# Designing a Minibinder for a Bacterial Acetyltransferase

## The target and its site

Our target is L-2,4-diaminobutyric acid acetyltransferase from bacteria, an enzyme of the pathway that makes the protective solute ectoine. Everything said here about structure and binding is computed; none of it has been measured.

Target sequence: MYITYRKPTPADGQAVYQLIQRCPPLDQNSLYCNLLQCRDFSDTSIIAQTEDGTIAGFISGYIPQSRPDTLFIWQVALSSEFRGQGIANTMLTELFRRDARLTHMETTISPSNQASRKLFTRFFKEHFTSVETKTLFKQGIHFNNDHEDEVLYLAGPAIRLDQQSA

The site combines three surfaces. Target helices offer Y32, C33, L36, R39, D40 and F41; strands offer Y62, F72, W74, Q75 and T108; loops add polar and acidic residues, among them D27, N29, Q65 and E150. It is therefore greasy and aromatic in the middle, with charge around it.

The binder is a 73-residue minibinder with three helices, and helices 2 and 3 supply nearly all of its modelled contacts.

Starting design: MSEEEEVFELADEIEKLAREIDPEVAEHYSGPLRRLKKAFRDTDSPRLRRKLFRAYASWAESLLAFVLRELAR

Backbone model:
């Protein structure tokens, strides 16, 4: 099956929202959030699409304003029908390569999310020289006493692969 | 009021100061701050709200740094 990897547009927002609905146990973003990601964050997000127009996968991200060399990944969604084909790995690779200034990738993963841990651990080991982790407590601005640890993963610098020609 | 909402109010005041200093810088931040705040309020998942707030804070902290540098001149 042939898969096209491309930037989202606002026209993709509804289909992305519906994809995520079909991906339990992923947390559901609002439609507004998906529209925002497809419009304002299109340069840092990616769609995997089949020849018949089906949205197989979606990754959303952004580049922190204070760290222009870092791509933060919000969420990786992949339809169950398309798992096991390397599509998530390709989406991450193509997304990261889009901007030559990027040297680091960052994401937060809940310890219970084994699928994300496996994906990112393998991806980071393959593409980056090191990975740092930091357990985030409920510190920021007023998380209540019920806290779920989130682990921040920061991978980098990227392992440089020479392009054949300049 | 939640701590996130208190940060939203503080960021509104920081934006006002930035606009007095350099309206073009303030305008660059105005869209992202407003739209990320709305996305945060529209999302029910605590995990996703934290991720959206982290992005918001990145923009807000960058704008604050700009304001502080300008006020130190």
């Amino acid at each position: 099956m042939y898969i096209t990897y491309r930037k989202p547009t606002p026209a993709d927002g509804q289909a992305v929202y519906q994809l995520i609905q079909r991906c339990p146990p992923l947390d559901q973003n609002s439609l507004y959030c998906n529209l925002l990601q497809c419009r304002d964050f299109s340069d840092t997000s990616i769609i995997a699409q089949t020849e018949d127009g089906t949205i197989a996968g979606f990754i959303s991200g952004y580049i922190p304003q204070s760290r222009p060399d870092t791509l933060f990944i919000w969420q990786v969604a992949l339809s169950s029908e398309f798992r096991g084909q390397g599509i998530a790995n390709t989406m991450l690779t193509e997304l990261f390569r889009r901007d030559a200034r990027l040297t680091h990738m960052e994401t937060t993963i809940s310890p219970s999310n084994q699928a994300s841990r496996k994906l990112f651990t393998r991806f980071f080991k393959e593409h980056f020289t090191s990975v740092e982790t930091k357990t985030l407590f409920k510190q920021g601005i007023h998380f209540n006493n019920d806290h779920e640890d989130e682990v921040l993963y920061l991978a980098g610098p990227a392992i440089r692969l020479d392009q054949q020609s300049a | 009021m939640s701590e996130e909402e208190e940060v939203f109010e503080l960021a509104d005041e920081i934006e006002k100061l930035a606009r007095e200093i350099d309206p073009e810088v303030a305008e660059h931040y105005s869209g992202p701050l407003r739209r990320l705040k709305k996305a945060f309020r529209d999302t029910d998942s605590p995990r996703l709200r934290r991720k959206l707030f982290r992005a918001y804070a990145s923009w807000a902290e960058s704008l604050l740094a700009f304001v502080l540098r300008e006020l130190a001149r």

This is the first current lead. Each variant is compared with the lead of its moment.

## Helix 1 and the start of helix 3

The first variant carries the substitution E3G, near the beginning of the binder's helix 1. E3 makes no steady contact with the target. Predicted affinity is essentially unchanged, and the lead stays as it is. G3 only grazes the target's G140, so this position probably has little to gain or lose.

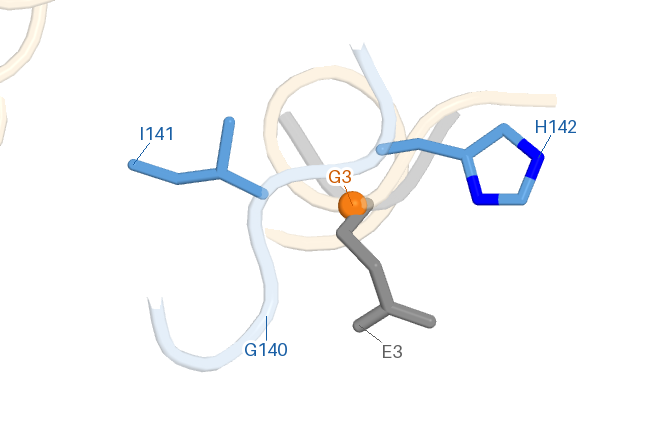
E3G, with the old side chain in gray, the new residue in orange and the target's G140, I141 and H142 in blue. These views use one predicted model apiece and draw its polar contacts as dashes; the text follows the consensus of the predictions, so the two can differ.

The next variant pairs L48V with K51E, both on binder helix 3. L48 lies against the target's D27, Q28 and N29. K51 packs against W74 and hydrogen-bonds to it twice: its side chain reaches W74's backbone, and its own backbone bonds to W74 as well. Predicted affinity is lower, and neither substitution is kept. V48 makes only slight contact with the same three residues. E51 keeps the bond from its own backbone and gains one to T108, but loses the side-chain bond to W74's backbone and sits near the target's E150. Repulsion between those two acids may contribute, though the pair leaves the shares unsettled.

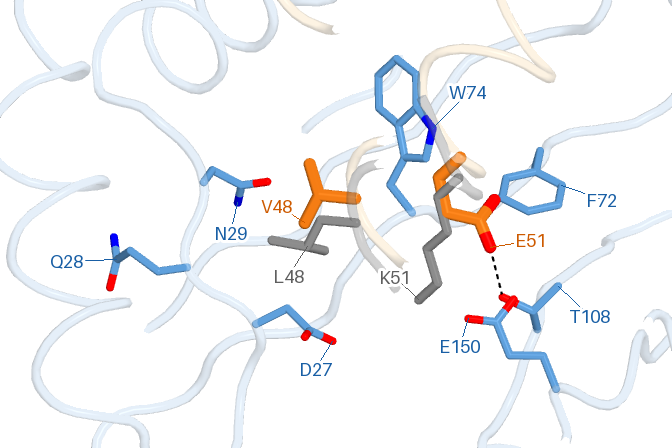
L48V and K51E, with the target's D27, Q28, N29, F72, W74, T108 and E150.

Now R50Y, also on helix 3. R50 packs against the target's F143 and forms a salt bridge with E150. Here predicted affinity is about the same, and the lead keeps R50. Y50 gives up the salt bridge and rests on L136, while the binder's P46 picks up contact with H147. Perhaps the new contacts make up for the lost charge pair.

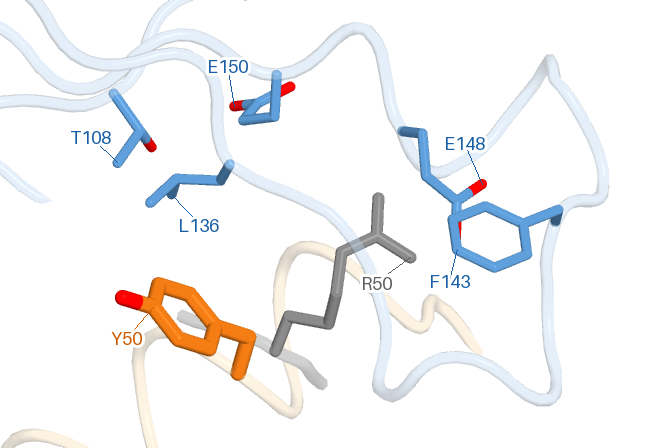
R50Y, with the target's T108, L136, F143, E148 and E150.

## Helix 2 over the target's helices

We move to binder helix 2 with a variant carrying R35H and D42N. R35 packs on the target's L36 and D40 and forms a salt bridge with D40, despite having the like-charged R39 nearby. D42 makes only slight contact with S30 and Y32. Predicted affinity is far lower, and the lead is unchanged. The model finds no dependable placement for this variant, so there are no new contacts to interpret. Weakening the positive charge opposite D40 is a plausible cause, but the pair cannot prove it.

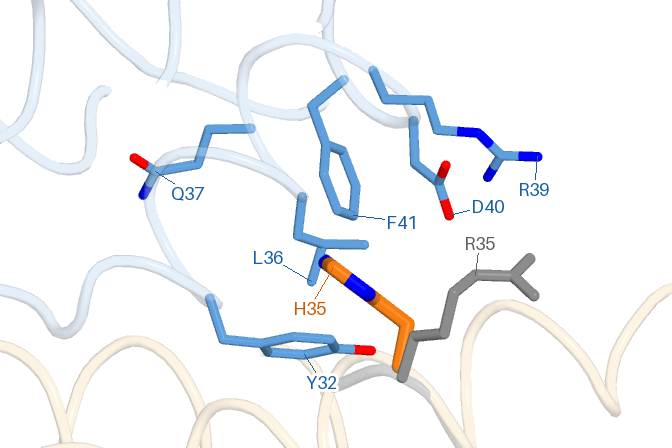
R35H laid onto the earlier design's pose, with the target's Y32, L36, Q37, R39, D40 and F41.

The following variant changes R35 alone, to glutamine: R35Q. The arginine's contacts are those just described, centred on D40. Again predicted affinity is far lower, and R35 stays. Q35 still touches the target's L36 and gains a hydrogen bond to Y32, but the salt bridge with D40 is gone. A neutral side chain cannot replace that charge pairing, which is the likely reason.

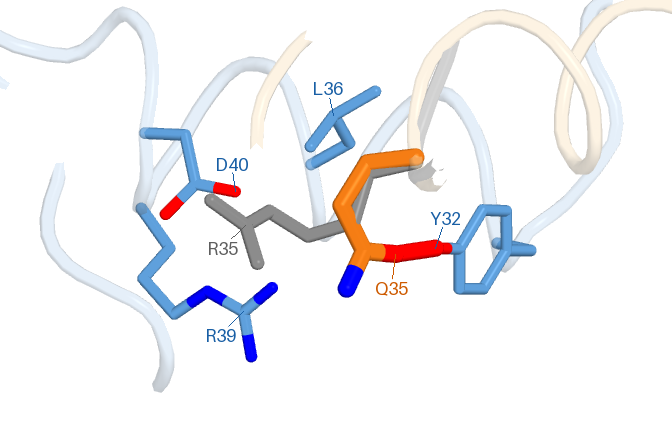
R35Q, with the target's Y32, L36, R39 and D40.

Next come D42Y on helix 2 and A55L on helix 3. D42 has its slight contacts with S30 and Y32; A55 packs against the target's Y62 and W74. This variant's predicted affinity is far lower, so both substitutions are dropped. Y42 does pack on Y32, and L55 reaches F41 as well as Y62 and W74. Meanwhile the binder's L36 loses W74, K51 loses its backbone bond to W74, and R54 loses F72. Added bulk may be disturbing neighbouring contacts, but which substitution matters more is open.

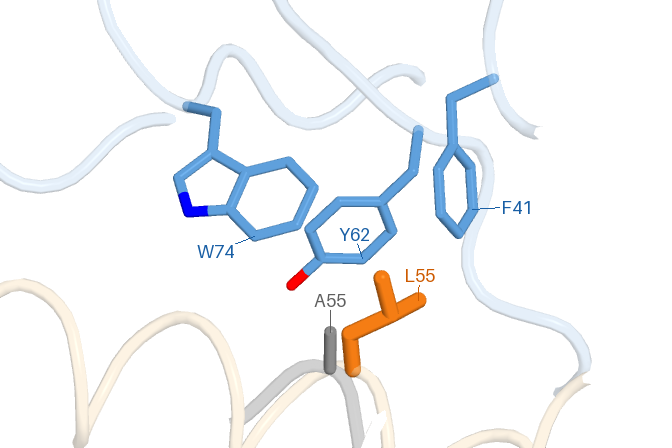
A55L, with the target's F41, Y62 and W74.

K38R and K51Q are tried together. K38, on helix 2, packs on the target's Y32, and K51 has its packing and two hydrogen bonds at W74. The result is a lower predicted affinity, and the lead stands. R38 still packs on Y32. Q51 still packs on W74 and bonds to T108, but both bonds to W74 disappear. The binder's L36, L48 and R54 also lose contacts, with W74, Q28 and F72 respectively. The lost side-chain bond to W74's backbone is a reasonable suspect.

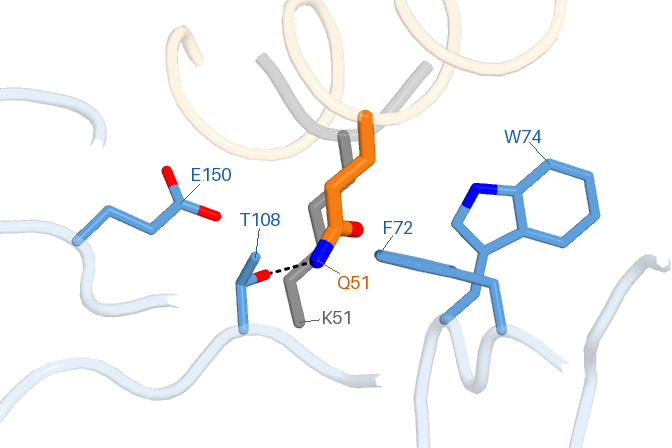
K51Q, with the target's F72, W74, T108 and E150.

## Helix 3 along the loop and the strands

Back at the start of helix 3, the next variant has one substitution, L48Q. The leucine packs on D27, Q28 and N29 of the target's loop. Predicted affinity is higher, and L48Q is carried forward in a new current lead. Q48 keeps its packing on D27 and N29 and adds a hydrogen bond to N29. Elsewhere, the binder's L36 trades contact with W74 for contact with the target's own L36, and K51 loses its backbone bond to W74 but keeps the side-chain one. A polar side chain probably suits this polar loop better than a greasy one.

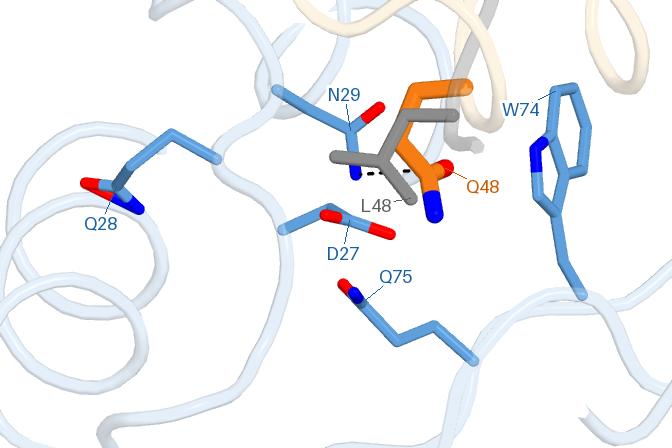
L48Q, with the target's D27, Q28, N29, W74 and Q75.

On this lead we test R50M with A55V. R50 now packs on the target's F137 and F143 and keeps its salt bridge with E150; A55 packs on Y62 and W74. Predicted affinity stays level, and neither substitution is adopted. M50 packs on E150 without the salt bridge, while V55 adds F41 to its contacts. P46 gains F143 and Q48 gains a hydrogen bond to W74, but R35 loses its packing on D40 and R54 its packing on F72. Gains and losses may simply balance.

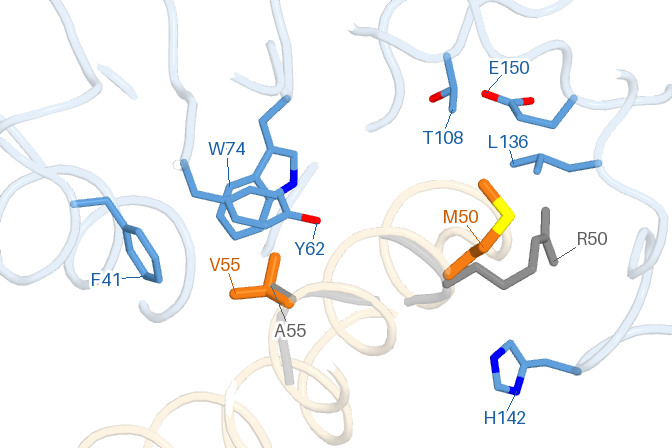
R50M and A55V, with the target's F41, Y62, W74, T108, L136, H142 and E150.

Then A39L on helix 2 is combined with A55E on helix 3. A39 packs on the target's Y32 and C33, and A55 on Y62 and W74. Predicted affinity is far lower, leaving the lead in place. No reliable pose emerges, so contacts cannot explain the drop. Putting an acid against the aromatic Y62 and W74 is one likely problem, though A39L may matter too.

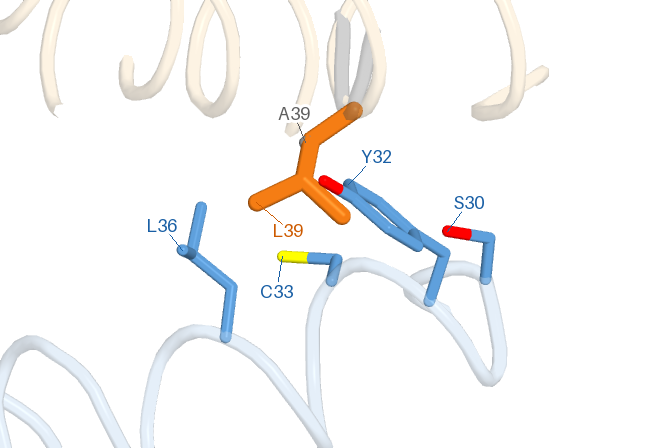
A39L laid onto the earlier design's pose, with the target's S30, Y32, C33 and L36.

The next variant isolates position 51 with K51F. In the current lead, K51 packs on W74 and its side chain bonds to W74's backbone. For this variant predicted affinity is far lower, and the lysine remains. F51 packs on F72, W74 and T108, and Q48 gains a bond to W74, while R54 loses F72. Phenylalanine's side chain cannot form the hydrogen bond that lysine makes, and the extra packing apparently does not compensate.

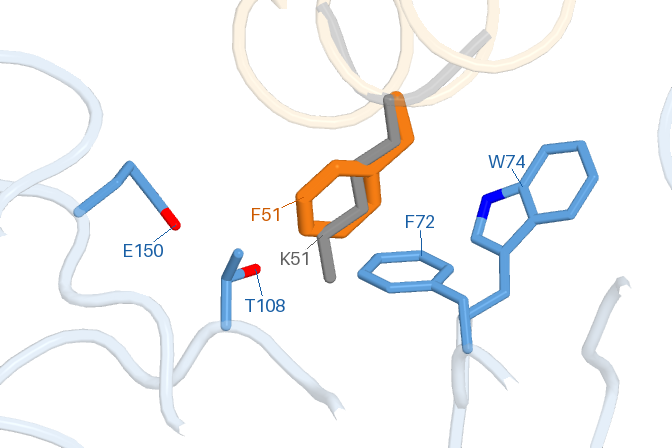
K51F, with the target's F72, W74, T108 and E150.

## Helix 2 from end to end

P32L, near the start of helix 2, is paired with S62G on helix 3. P32 has no steady contact, and S62 packs on the target's Q65. Predicted affinity is higher; both substitutions enter the current lead. L32 now packs on D40 and F41, whereas G62 only skims Q65. Y29 gains a hydrogen bond to Q65 and Q48 one to W74, while R35 loses its packing on D40. Leucine's new contact with greasy F41 probably helps, but this pair alone cannot show it.

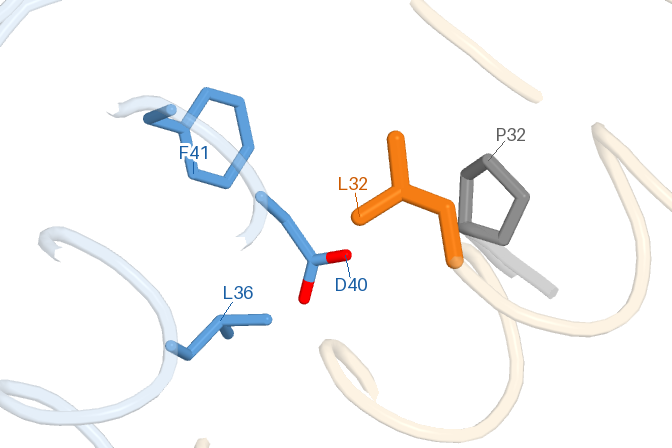
P32L, with the target's L36, D40 and F41.

Two more helix 2 positions change together in Y29L with L36M. Y29 hydrogen-bonds to the target's Q65, and the binder's L36 packs on the target's L36 and F41. Predicted affinity is lower, and both original residues stay. M36 keeps the same two contacts, but L29 touches nothing steadily. R35 also loses the target's L36, and R47 loses its packing on E150. The missing tyrosine hydrogen bond may be part of the cost.

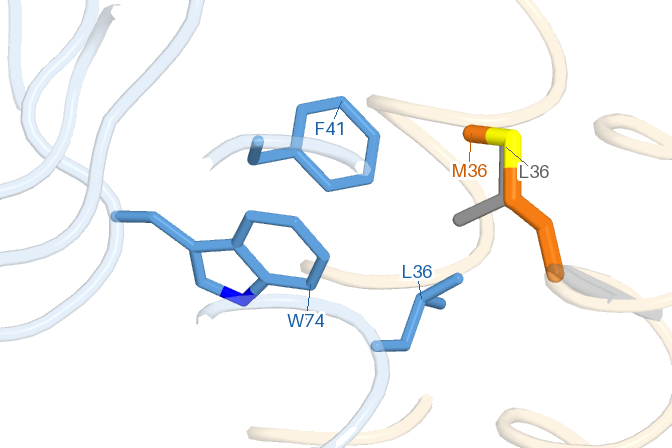
L36M, with the target's L36, F41 and W74.

At the other end of helix 2 we try D42E by itself. D42 makes slight contact with the target's S30 and Y32. Predicted affinity does not move appreciably, so the aspartate is retained. E42 makes the same slight contacts, as might be expected when the charge is preserved.

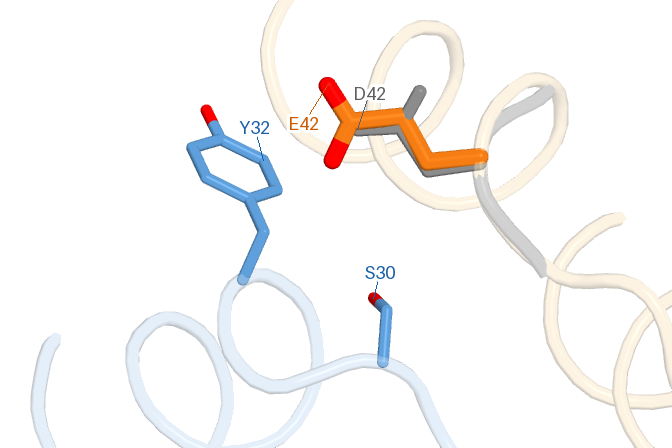
D42E, with the target's S30 and Y32.

A further variant joins K16R on helix 1 to L32P on helix 2. K16 has no steady contact, and L32 packs on the target's D40 and F41. Predicted affinity is lower, and the lead keeps K16 and L32. R16 remains without steady contact. P32 retains only a slight touch on D40, and the binder's W59 loses F41, though R35 regains its packing on D40. Losing nonpolar contact with F41 is the likeliest reason.

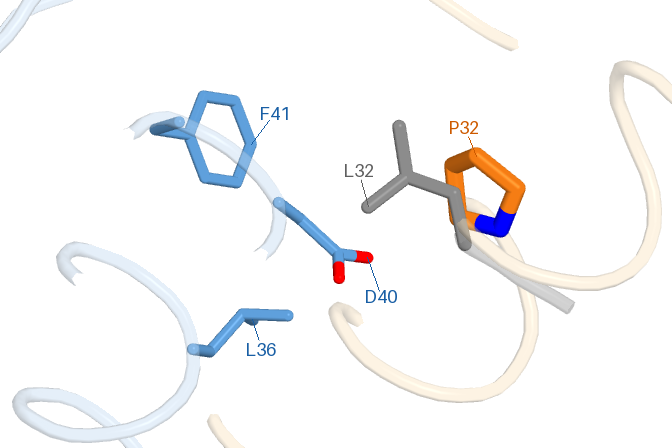
L32P, with the target's L36, D40 and F41.

## The middle and far part of helix 3

The last variant combines L52R and S58Y. L52 packs on the target's C33 and W74, and the side chain of S58 hydrogen-bonds to the backbone of Q65. Predicted affinity is far lower, and the lead survives. Without a trustworthy pose, the contacts say nothing about why. A charged arginine is a poor match for the nonpolar surroundings of L52, but S58Y could share the blame.

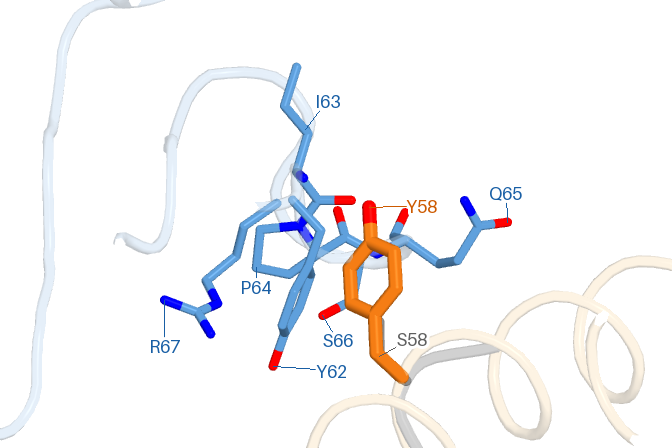
S58Y laid onto the earlier design's pose, with the target's Y62, I63, P64, Q65, S66 and R67.

The overall best design is thus the start plus L48Q, P32L and S62G. Its predicted affinity is far higher than that of the starting design, and its interface is modelled with confidence.

Final design: MSEEEEVFELADEIEKLAREIDPEVAEHYSGLLRRLKKAFRDTDSPRQRRKLFRAYASWAEGLLAFVLRELAR

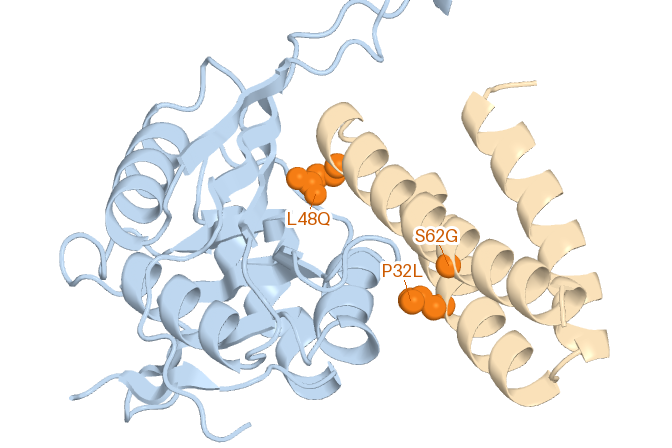
The whole final complex, with the target in pale blue, the binder in pale orange and the side chains that differ from the start as orange spheres.

## What this target wants from a binder

The predictions favor a positive charge at binder position 35, facing the target's D40. R35Q alone brings a large loss. Position 51 favors lysine, which packs on W74 and bonds to its backbone: phenylalanine alone fares far worse, and glutamate and glutamine fare worse in pairs.

Position 48, beside D27 and N29, favors a polar side chain that can hydrogen-bond, and glutamine earns that place by itself. Position 32 favors leucine against F41. Its arrival accompanies a gain and its removal a loss, each time with a different partner substitution, so the evidence is good but not isolated.

Around C33, Y62 and W74, the safer choice is to keep L52 and the small A39 and A55. Valine at 55 is tolerated alongside R50M, while leucine or glutamate there appears only in pairs that do far worse. Keeping Y29 and S58, which both bond to Q65, is also prudent, though neither has been tested alone.

Some positions leave room. Position 3 tolerates glycine, position 42 accepts either acid, and position 50 can lose its salt bridge with E150 at no visible predicted cost. The broad lesson is to match charge to D40, polarity to the D27–N29 loop and compact nonpolar side chains to the aromatic centre, and to be wary of extra contact bought by giving up a well-placed hydrogen bond or salt bridge.